# Shaping an antibody against a FeoA-like domain

The target was a ferrous iron transporter FeoA-like domain-containing protein from Verrucomicrobiota, and the sequence used may represent just one domain.

Target sequence: MLPVIPKLTLSTAKCGEQLRVRHICPDCPHCVRLRELGFRDHVVVRKIADGAAVICLLMGTRLALGRELCDHVEVERFAA

The binder was an antibody Fv, with residues numbered sequentially along each chain.

Starting design: VH: DVQLQESGPSLVKPSQTLSLTCSVTGDSIKDSLWSWIRKFPGNRLEYMGYVYNDEIKFYNPSLKSRISITRDTSKNQYYLDLNSVTTEDTATYYCANSNLDYWGQGTLVTVSA VL: DIVLTQSPATLSVTPGNSVSLSCRASQSINGVLHWYQQKSHESPRLLIKFASTLVSGIPSRFSGSGSGTDFTLSINSVETEDFGMYFCQQSYDELDTFGGGTKLEIK

In silico complex, binder last:
Amino acid sequence: MLPVIPKLTLSTAKCGEQLRVRHICPDCPHCVRLRELGFRDHVVVRKIADGAAVICLLMGTRLALGRELCDHVEVERFAA
Amino acid sequence: DVQLQESGPSLVKPSQTLSLTCSVTGDSIKDSLWSWIRKFPGNRLEYMGYVYNDEIKFYNPSLKSRISITRDTSKNQYYLDLNSVTTEDTATYYCANSNLDYWGQGTLVTVSA
Amino acid sequence: DIVLTQSPATLSVTPGNSVSLSCRASQSINGVLHWYQQKSHESPRLLIKFASTLVSGIPSRFSGSGSGTDFTLSINSVETEDFGMYFCQQSYDELDTFGGGTKLEIK
């Protein structure tokens, strides 16, 4: 059984999912980089591909993200 | 600053493969997505696809059986191959970055017997 | 595919007058629409991104609006260097699509 629900991140989300960013930490170097790329709380992102990098559409902008950055993007599934 | 330039033949015969090169200067292609777009006579633009690496690519479904986009990071180049061409593939071909804010100059490719 | 329909196909204007170019999407694209100018023998040049954000270096006489399916590019007081083709483009979906273009020509 699953008594604890793990946090969903851009790293662990499935390709094709439409997601909303729950949290970007204000202090860490990875999160500073993510904010420079346009990530912030509540923005919509779609995960497109997962491999050597994660490809996503962030508000209509294509990004290729290293996996260490994706681990820092806590997300939730976006219901239409 | 990033600059892109297309090169390749200007004339291709029907049923052959159209092959183009995009040379990128000012940044490495390794960690970004790179696109091909074409403009037909009559000013219709068509997005053809992008490449990130050997595994992560996207092709316009209308071209999927005929198109291949590849790259060579050691030359800082990426490539378009479009097989089984017809006269309907006559167009100006552009390379561009992921979000289409940097474009090459374009190269006219005519498909004719 | 998301279809973008531009109108009019051709727009003739005397320099100094203002114009509006229309782009309609076949579905809502949440404002993820961009405008390009292309002059003869040149590559497309991005003018407006995300419906209304003016790109750095583009003259302020250009502006954009719209958010659902109906988008407008406006040029206040057209100048002679503004003549050429104008295209809208969406990146809401993984497959980018372009409108058919509007030719802006001198009257």

The site on the target comprised strand residues Arg46, Ile48 to Asp50, Ile55, Leu57 and Thr61 to Ala64, together with loops at Gly51 to Ala53 and Met59 to Gly60. It offered small and aliphatic side chains, exposed backbone and a few charges.

All structures and binding effects described here were predicted by computation, and none was measured. Each variant was made from the running best, initially the starting design, and compared with it.

## The heavy-chain face over the target's strands

The first variant had aspartate in place of heavy-chain Tyr52 and glycine in place of heavy-chain Ser98. Its predicted grip on the target loosened greatly. Tyr52 had covered the target's Ala53, Ile55 and Ala64, while the backbone of Ser98 had hydrogen-bonded to target Arg62. The variant could not be placed with confidence. A short, charged side chain is a poor cover for nonpolar surface, and glycine makes a loop more flexible, so either substitution might have been responsible.

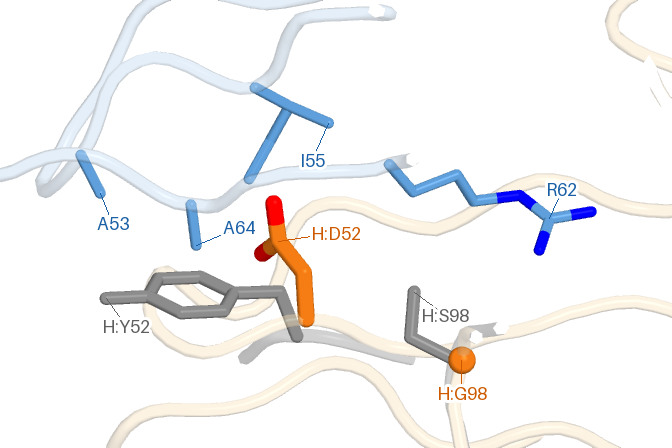
Heavy-chain Asp52 and Gly98 overlaid on the earlier pose near target Ala53, Ile55, Arg62 and Ala64, with old side chains gray, new ones orange and target residues blue. Each close-up shows one of several predicted models, with close polar atoms joined by dashes; a bond that most other predictions lack is treated as absent in the text.

With threonine in place of both heavy-chain Leu33 and heavy-chain Ser98, predicted binding dropped sharply. Leu33 had rested against the target's Ile55 and Ala64, and no reliable arrangement emerged for the variant. Threonine offers less hydrocarbon than leucine and more bulk near the backbone than serine, but the pairing left those effects unseparated.

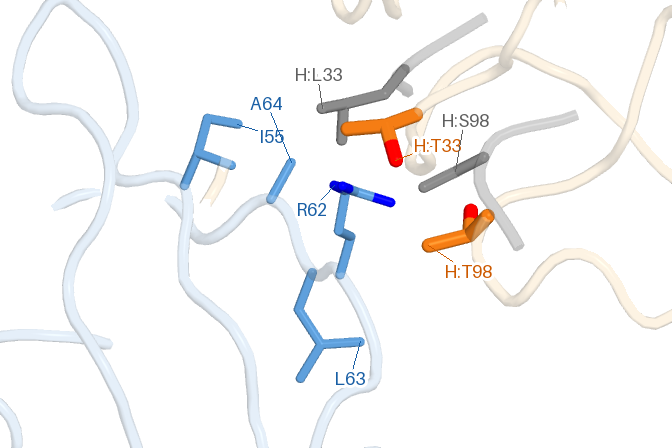
Threonines at heavy-chain positions 33 and 98, with target Ile55, Arg62, Leu63 and Ala64.

Glutamate in place of heavy-chain Asp31, together with methionine in place of heavy-chain Tyr52, strongly destabilized the modelled complex. Asp31 had only grazed target Ala64, whereas Tyr52 had spanned the nonpolar patch there. The variant's position on the target was uncertain. Losing the flat, rigid ring was a plausible cause, although the glutamate could not be excluded.

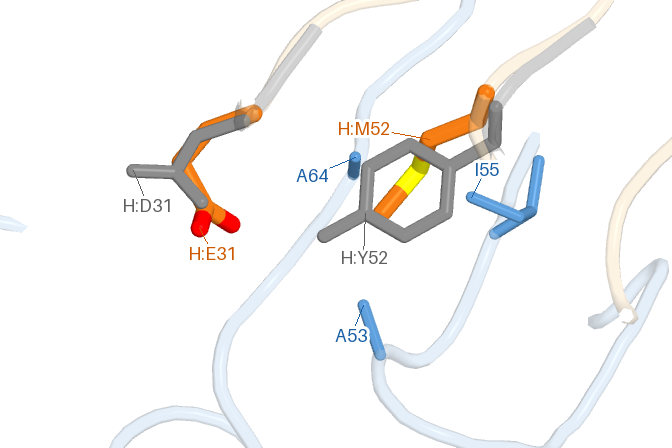
Heavy-chain Glu31 and Met52 superimposed on the earlier pose, beside target Ala53, Ile55 and Ala64.

With glutamine in place of heavy-chain Tyr50, the computed grip loosened. The tyrosine had lain against target Arg62, and the glutamine variant gave no dependable pose. An aromatic ring can support arginine's long side chain and flat charged tip, which a flexible amide probably did less well.

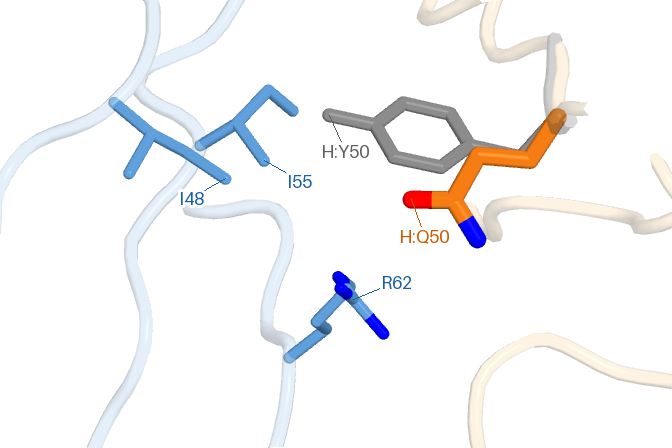
Glutamine at heavy-chain position 50, with target Ile48, Ile55 and Arg62.

Given phenylalanine in place of heavy-chain Asn99, expected binding fell steeply. Asn99 had packed against target Thr61 and hydrogen-bonded to the backbone of target Arg62. The variant found no convincing placement, perhaps because the larger ring crowded the strand and could not make that bond. The starting design remained the running best.

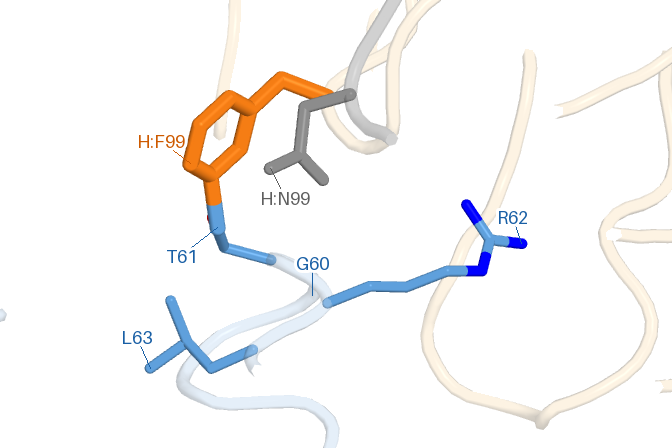
Phenylalanine at heavy-chain position 99, with target Gly60, Thr61, Arg62 and Leu63.

## The surface around target Ile55 and Arg62

Leucine in place of heavy-chain Ile56, combined with aspartate in place of light-chain Tyr92, stabilized the predicted complex. Leu56 kept isoleucine's contacts with the target's Gly51 and Ile55 and also reached Ala53. Asp92, like the tyrosine, brushed target Leu57, and it now lightly touched target Arg46, an opposite charge. Elsewhere, heavy-chain Leu33 gained contact with target Arg62 and Leu63, and heavy-chain Tyr50 with target Ile55. Broader packing may have explained the gain, though this variant alone could not apportion the credit. Both substitutions were carried forward.

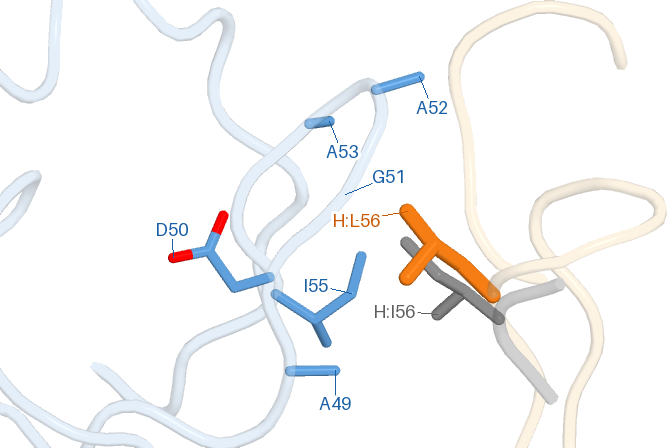
Leucine at heavy-chain position 56, with the target's Ala49 to Ala53 segment and Ile55.

The modelled grip of a variant with isoleucine in place of heavy-chain Ser98 loosened drastically. In the running best, Ser98 had hydrogen-bonded to target Arg62, with the backbones of both residues involved. No trustworthy pose remained, suggesting that a bulky, branched, nonpolar side chain was hard to accommodate at this polar spot.

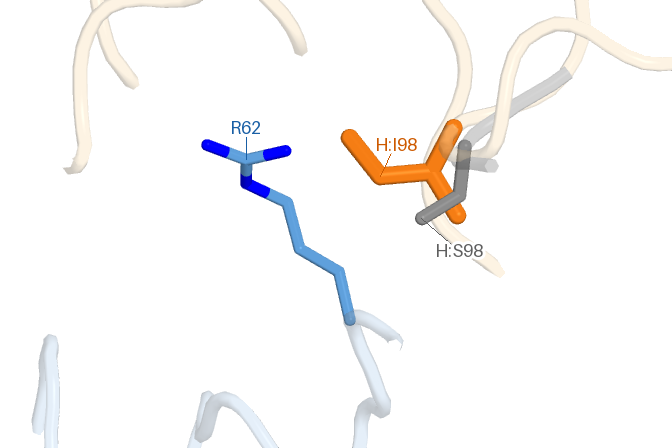
Isoleucine at heavy-chain position 98, with target Arg62.

With isoleucine in place of heavy-chain Leu33, predicted binding rose, and the variant became the running best. Both residues packed against the target's Ile55, Arg62, Leu63 and Ala64, so the contacts did not explain the gain. Isoleucine branches closer to the backbone and may have fitted the same nonpolar space more snugly.

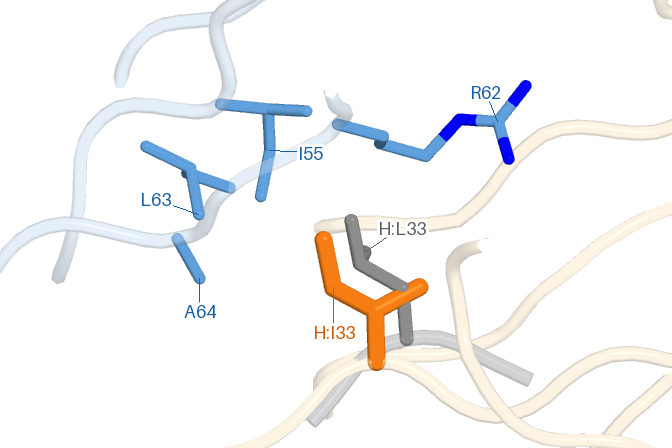
Isoleucine at heavy-chain position 33, with target Ile55, Arg62, Leu63 and Ala64.

Restoring isoleucine in place of heavy-chain Leu56 destabilized the computed complex. Leucine had by then been touching the target's Ala49, Gly51, Ala53 and Ile55. Isoleucine missed both alanines, and heavy-chain Ile33 also lost contact with target Leu63. This reversal isolated a benefit of Leu56, which was retained: branching farther from the backbone apparently let it cover more of the target's loop.

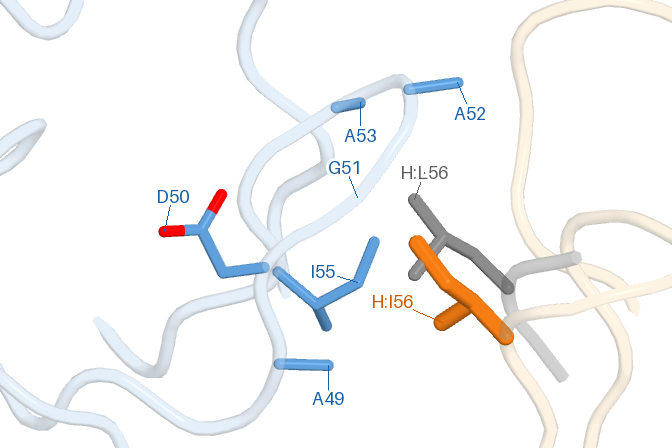
Isoleucine at heavy-chain position 56, with target Ala49 to Ala53 and Ile55.

With aspartate in place of heavy-chain Ser98, the expected grip tightened, and the substitution was kept. Asp98 still hydrogen-bonded to target Arg62 through its own backbone, but serine's bond to the arginine's backbone disappeared. The contacts therefore gave no clear reason for the improvement. A negative charge near arginine might have helped, although no salt bridge from Asp98 appeared.

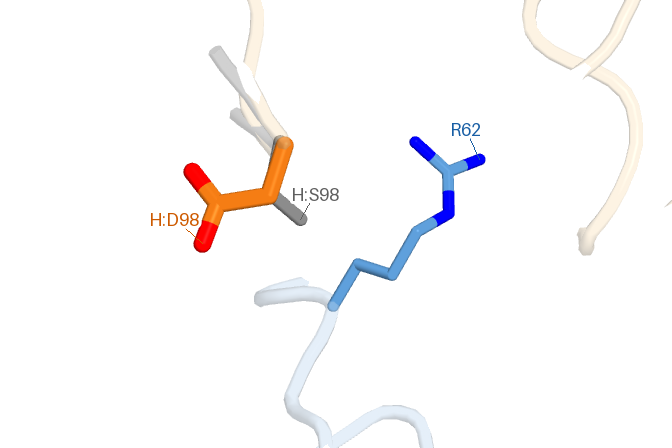
Aspartate at heavy-chain position 98, with target Arg62.

Given threonine in place of heavy-chain Ile33 and isoleucine in place of light-chain Asp92, modelled binding dropped heavily. Ile33 had packed against target Ile55 and Arg62 to Ala64, while Asp92 had merely skimmed target Leu57. The variant had no well-defined placement. Threonine branches like isoleucine but is smaller and polar, so lost nonpolar packing was a likely factor, though threonine at this position was never tested alone.

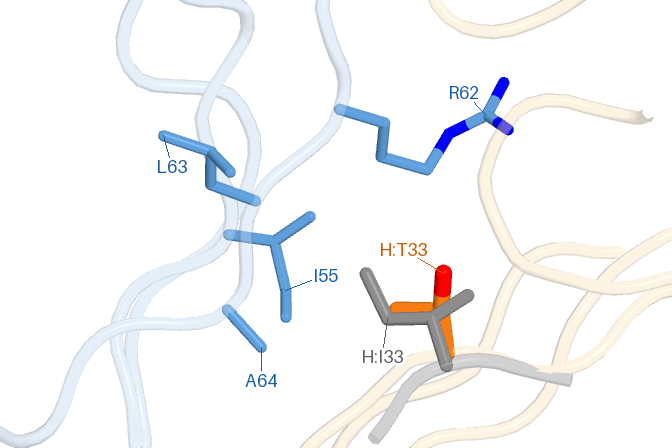
Threonine at heavy-chain position 33, with target Ile55, Arg62, Leu63 and Ala64.

## The light-chain loops

Arginine in place of light-chain Gly31, with threonine in place of light-chain Val32, stabilized the predicted complex. Neither residue at position 31 made lasting contact with the target. Thr32 sat against target Gly60 as the similarly shaped valine had, and light-chain Phe50 newly joined it there. Glycine leaves its backbone open to close approach, so slightly better seating may have mattered. Both substitutions entered the running best, their separate contributions unknown.

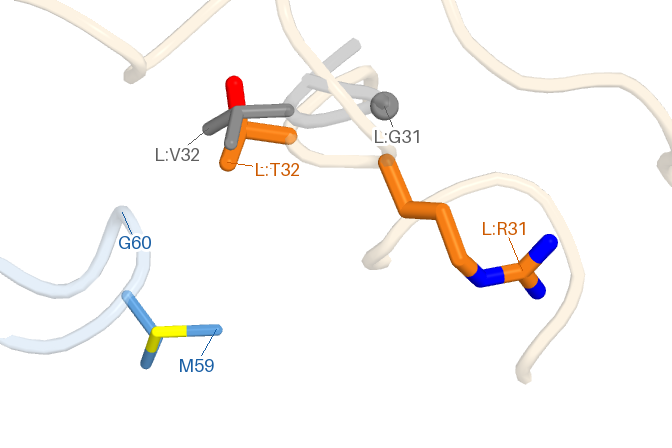
Light-chain Arg31 and Thr32, with target Met59 and Gly60.

With glutamine in place of light-chain Thr32 and arginine in place of light-chain Glu94, the computed grip loosened severely. Thr32 had lain against target Gly60, and Glu94 had packed on target Ile48 while its backbone hydrogen-bonded to target Arg62. The variant could not be positioned reliably. Glutamine may have been too long, or the new positive charge may have been repelled by the target's arginines.

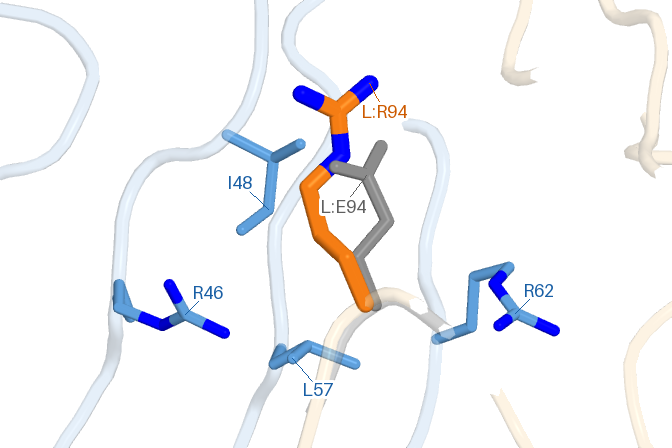
Light-chain Arg94 overlaid on the earlier pose, near target Arg46, Ile48, Leu57 and Arg62.

## The heavy-chain CDR-H2 region

When glutamine in place of heavy-chain Tyr50 was tried in this newer background, predicted binding dropped again. This time the contacts could be read: Gln50 packed against target Arg62, as tyrosine had, and added a hydrogen bond to it, but heavy-chain framework residue Tyr47 lost its own bond to that arginine. The new bond apparently did not compensate for losing both the ring and a neighbour's interaction, and Tyr50 stayed.

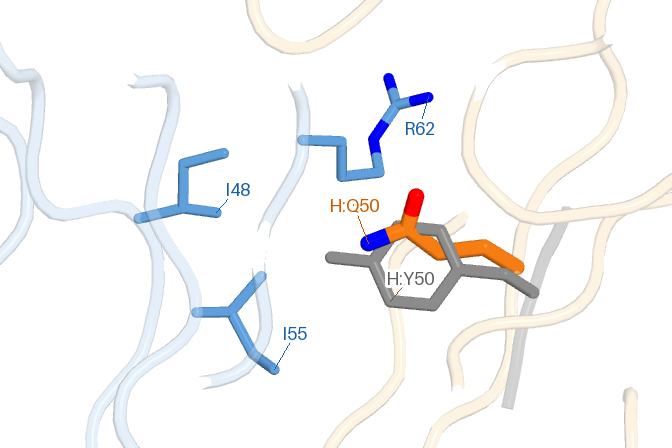
Glutamine at heavy-chain position 50, with target Ile48, Ile55 and Arg62.

Aspartate in place of heavy-chain Asn53 left the modelled complex essentially unchanged in stability. Both residues made only glancing contact with target Ala52, so the added charge presumably had little to act on. The substitution was not adopted.

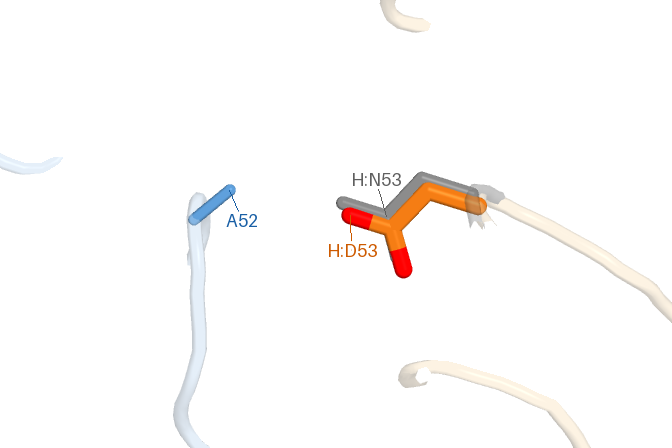
Aspartate at heavy-chain position 53, with target Ala52.

## What the target favors in a binder

The best design overall carried heavy-chain Ile33, Leu56 and Asp98 and light-chain Arg31, Thr32 and Asp92. It was predicted to bind far better than the starting design, with a confidently modelled interface.

Final design: VH: DVQLQESGPSLVKPSQTLSLTCSVTGDSIKDSIWSWIRKFPGNRLEYMGYVYNDELKFYNPSLKSRISITRDTSKNQYYLDLNSVTTEDTATYYCANDNLDYWGQGTLVTVSA VL: DIVLTQSPATLSVTPGNSVSLSCRASQSINRTLHWYQQKSHESPRLLIKFASTLVSGIPSRFSGSGSGTDFTLSINSVETEDFGMYFCQQSDDELDTFGGGTKLEIK

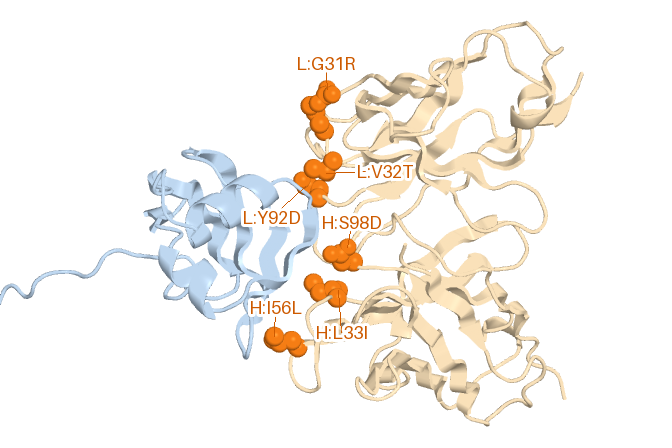
The whole final complex, with the target pale blue, the binder pale orange and side chains that differ from the start shown as orange spheres.

The predictions favored nonpolar cover for the target's Ala49, Gly51, Ala53, Ile55 and Ala64, supplied by heavy-chain Ile33, Tyr52 and Leu56. Shape mattered as well as chemistry, since isoleucine was preferred at position 33 and leucine at position 56.

Target Arg62 was the hub of the modelled interface. It was held by the ring of heavy-chain Tyr50, hydrogen bonds from heavy-chain Tyr47, Asp98 and Asn99 and light-chain Glu94, and a salt bridge with light-chain Asp96. Nearby, light-chain Asp93 paired with target Arg46, while target Gly60 met light-chain Thr32 and Phe50 and hydrogen-bonded to light-chain Ser91.

The predictions argued against bulky nonpolar side chains at heavy-chain positions 98 and 99, and against trading the Tyr50 ring for glutamine. Less certainly, because the evidence came from paired substitutions, they discouraged replacing heavy-chain Tyr52, putting threonine at heavy-chain position 33, lengthening light-chain residue 32 or reversing the charge of light-chain Glu94. Overall, they favored close nonpolar packing over the target's small residues, with aromatic, polar and acidic partners around its arginines.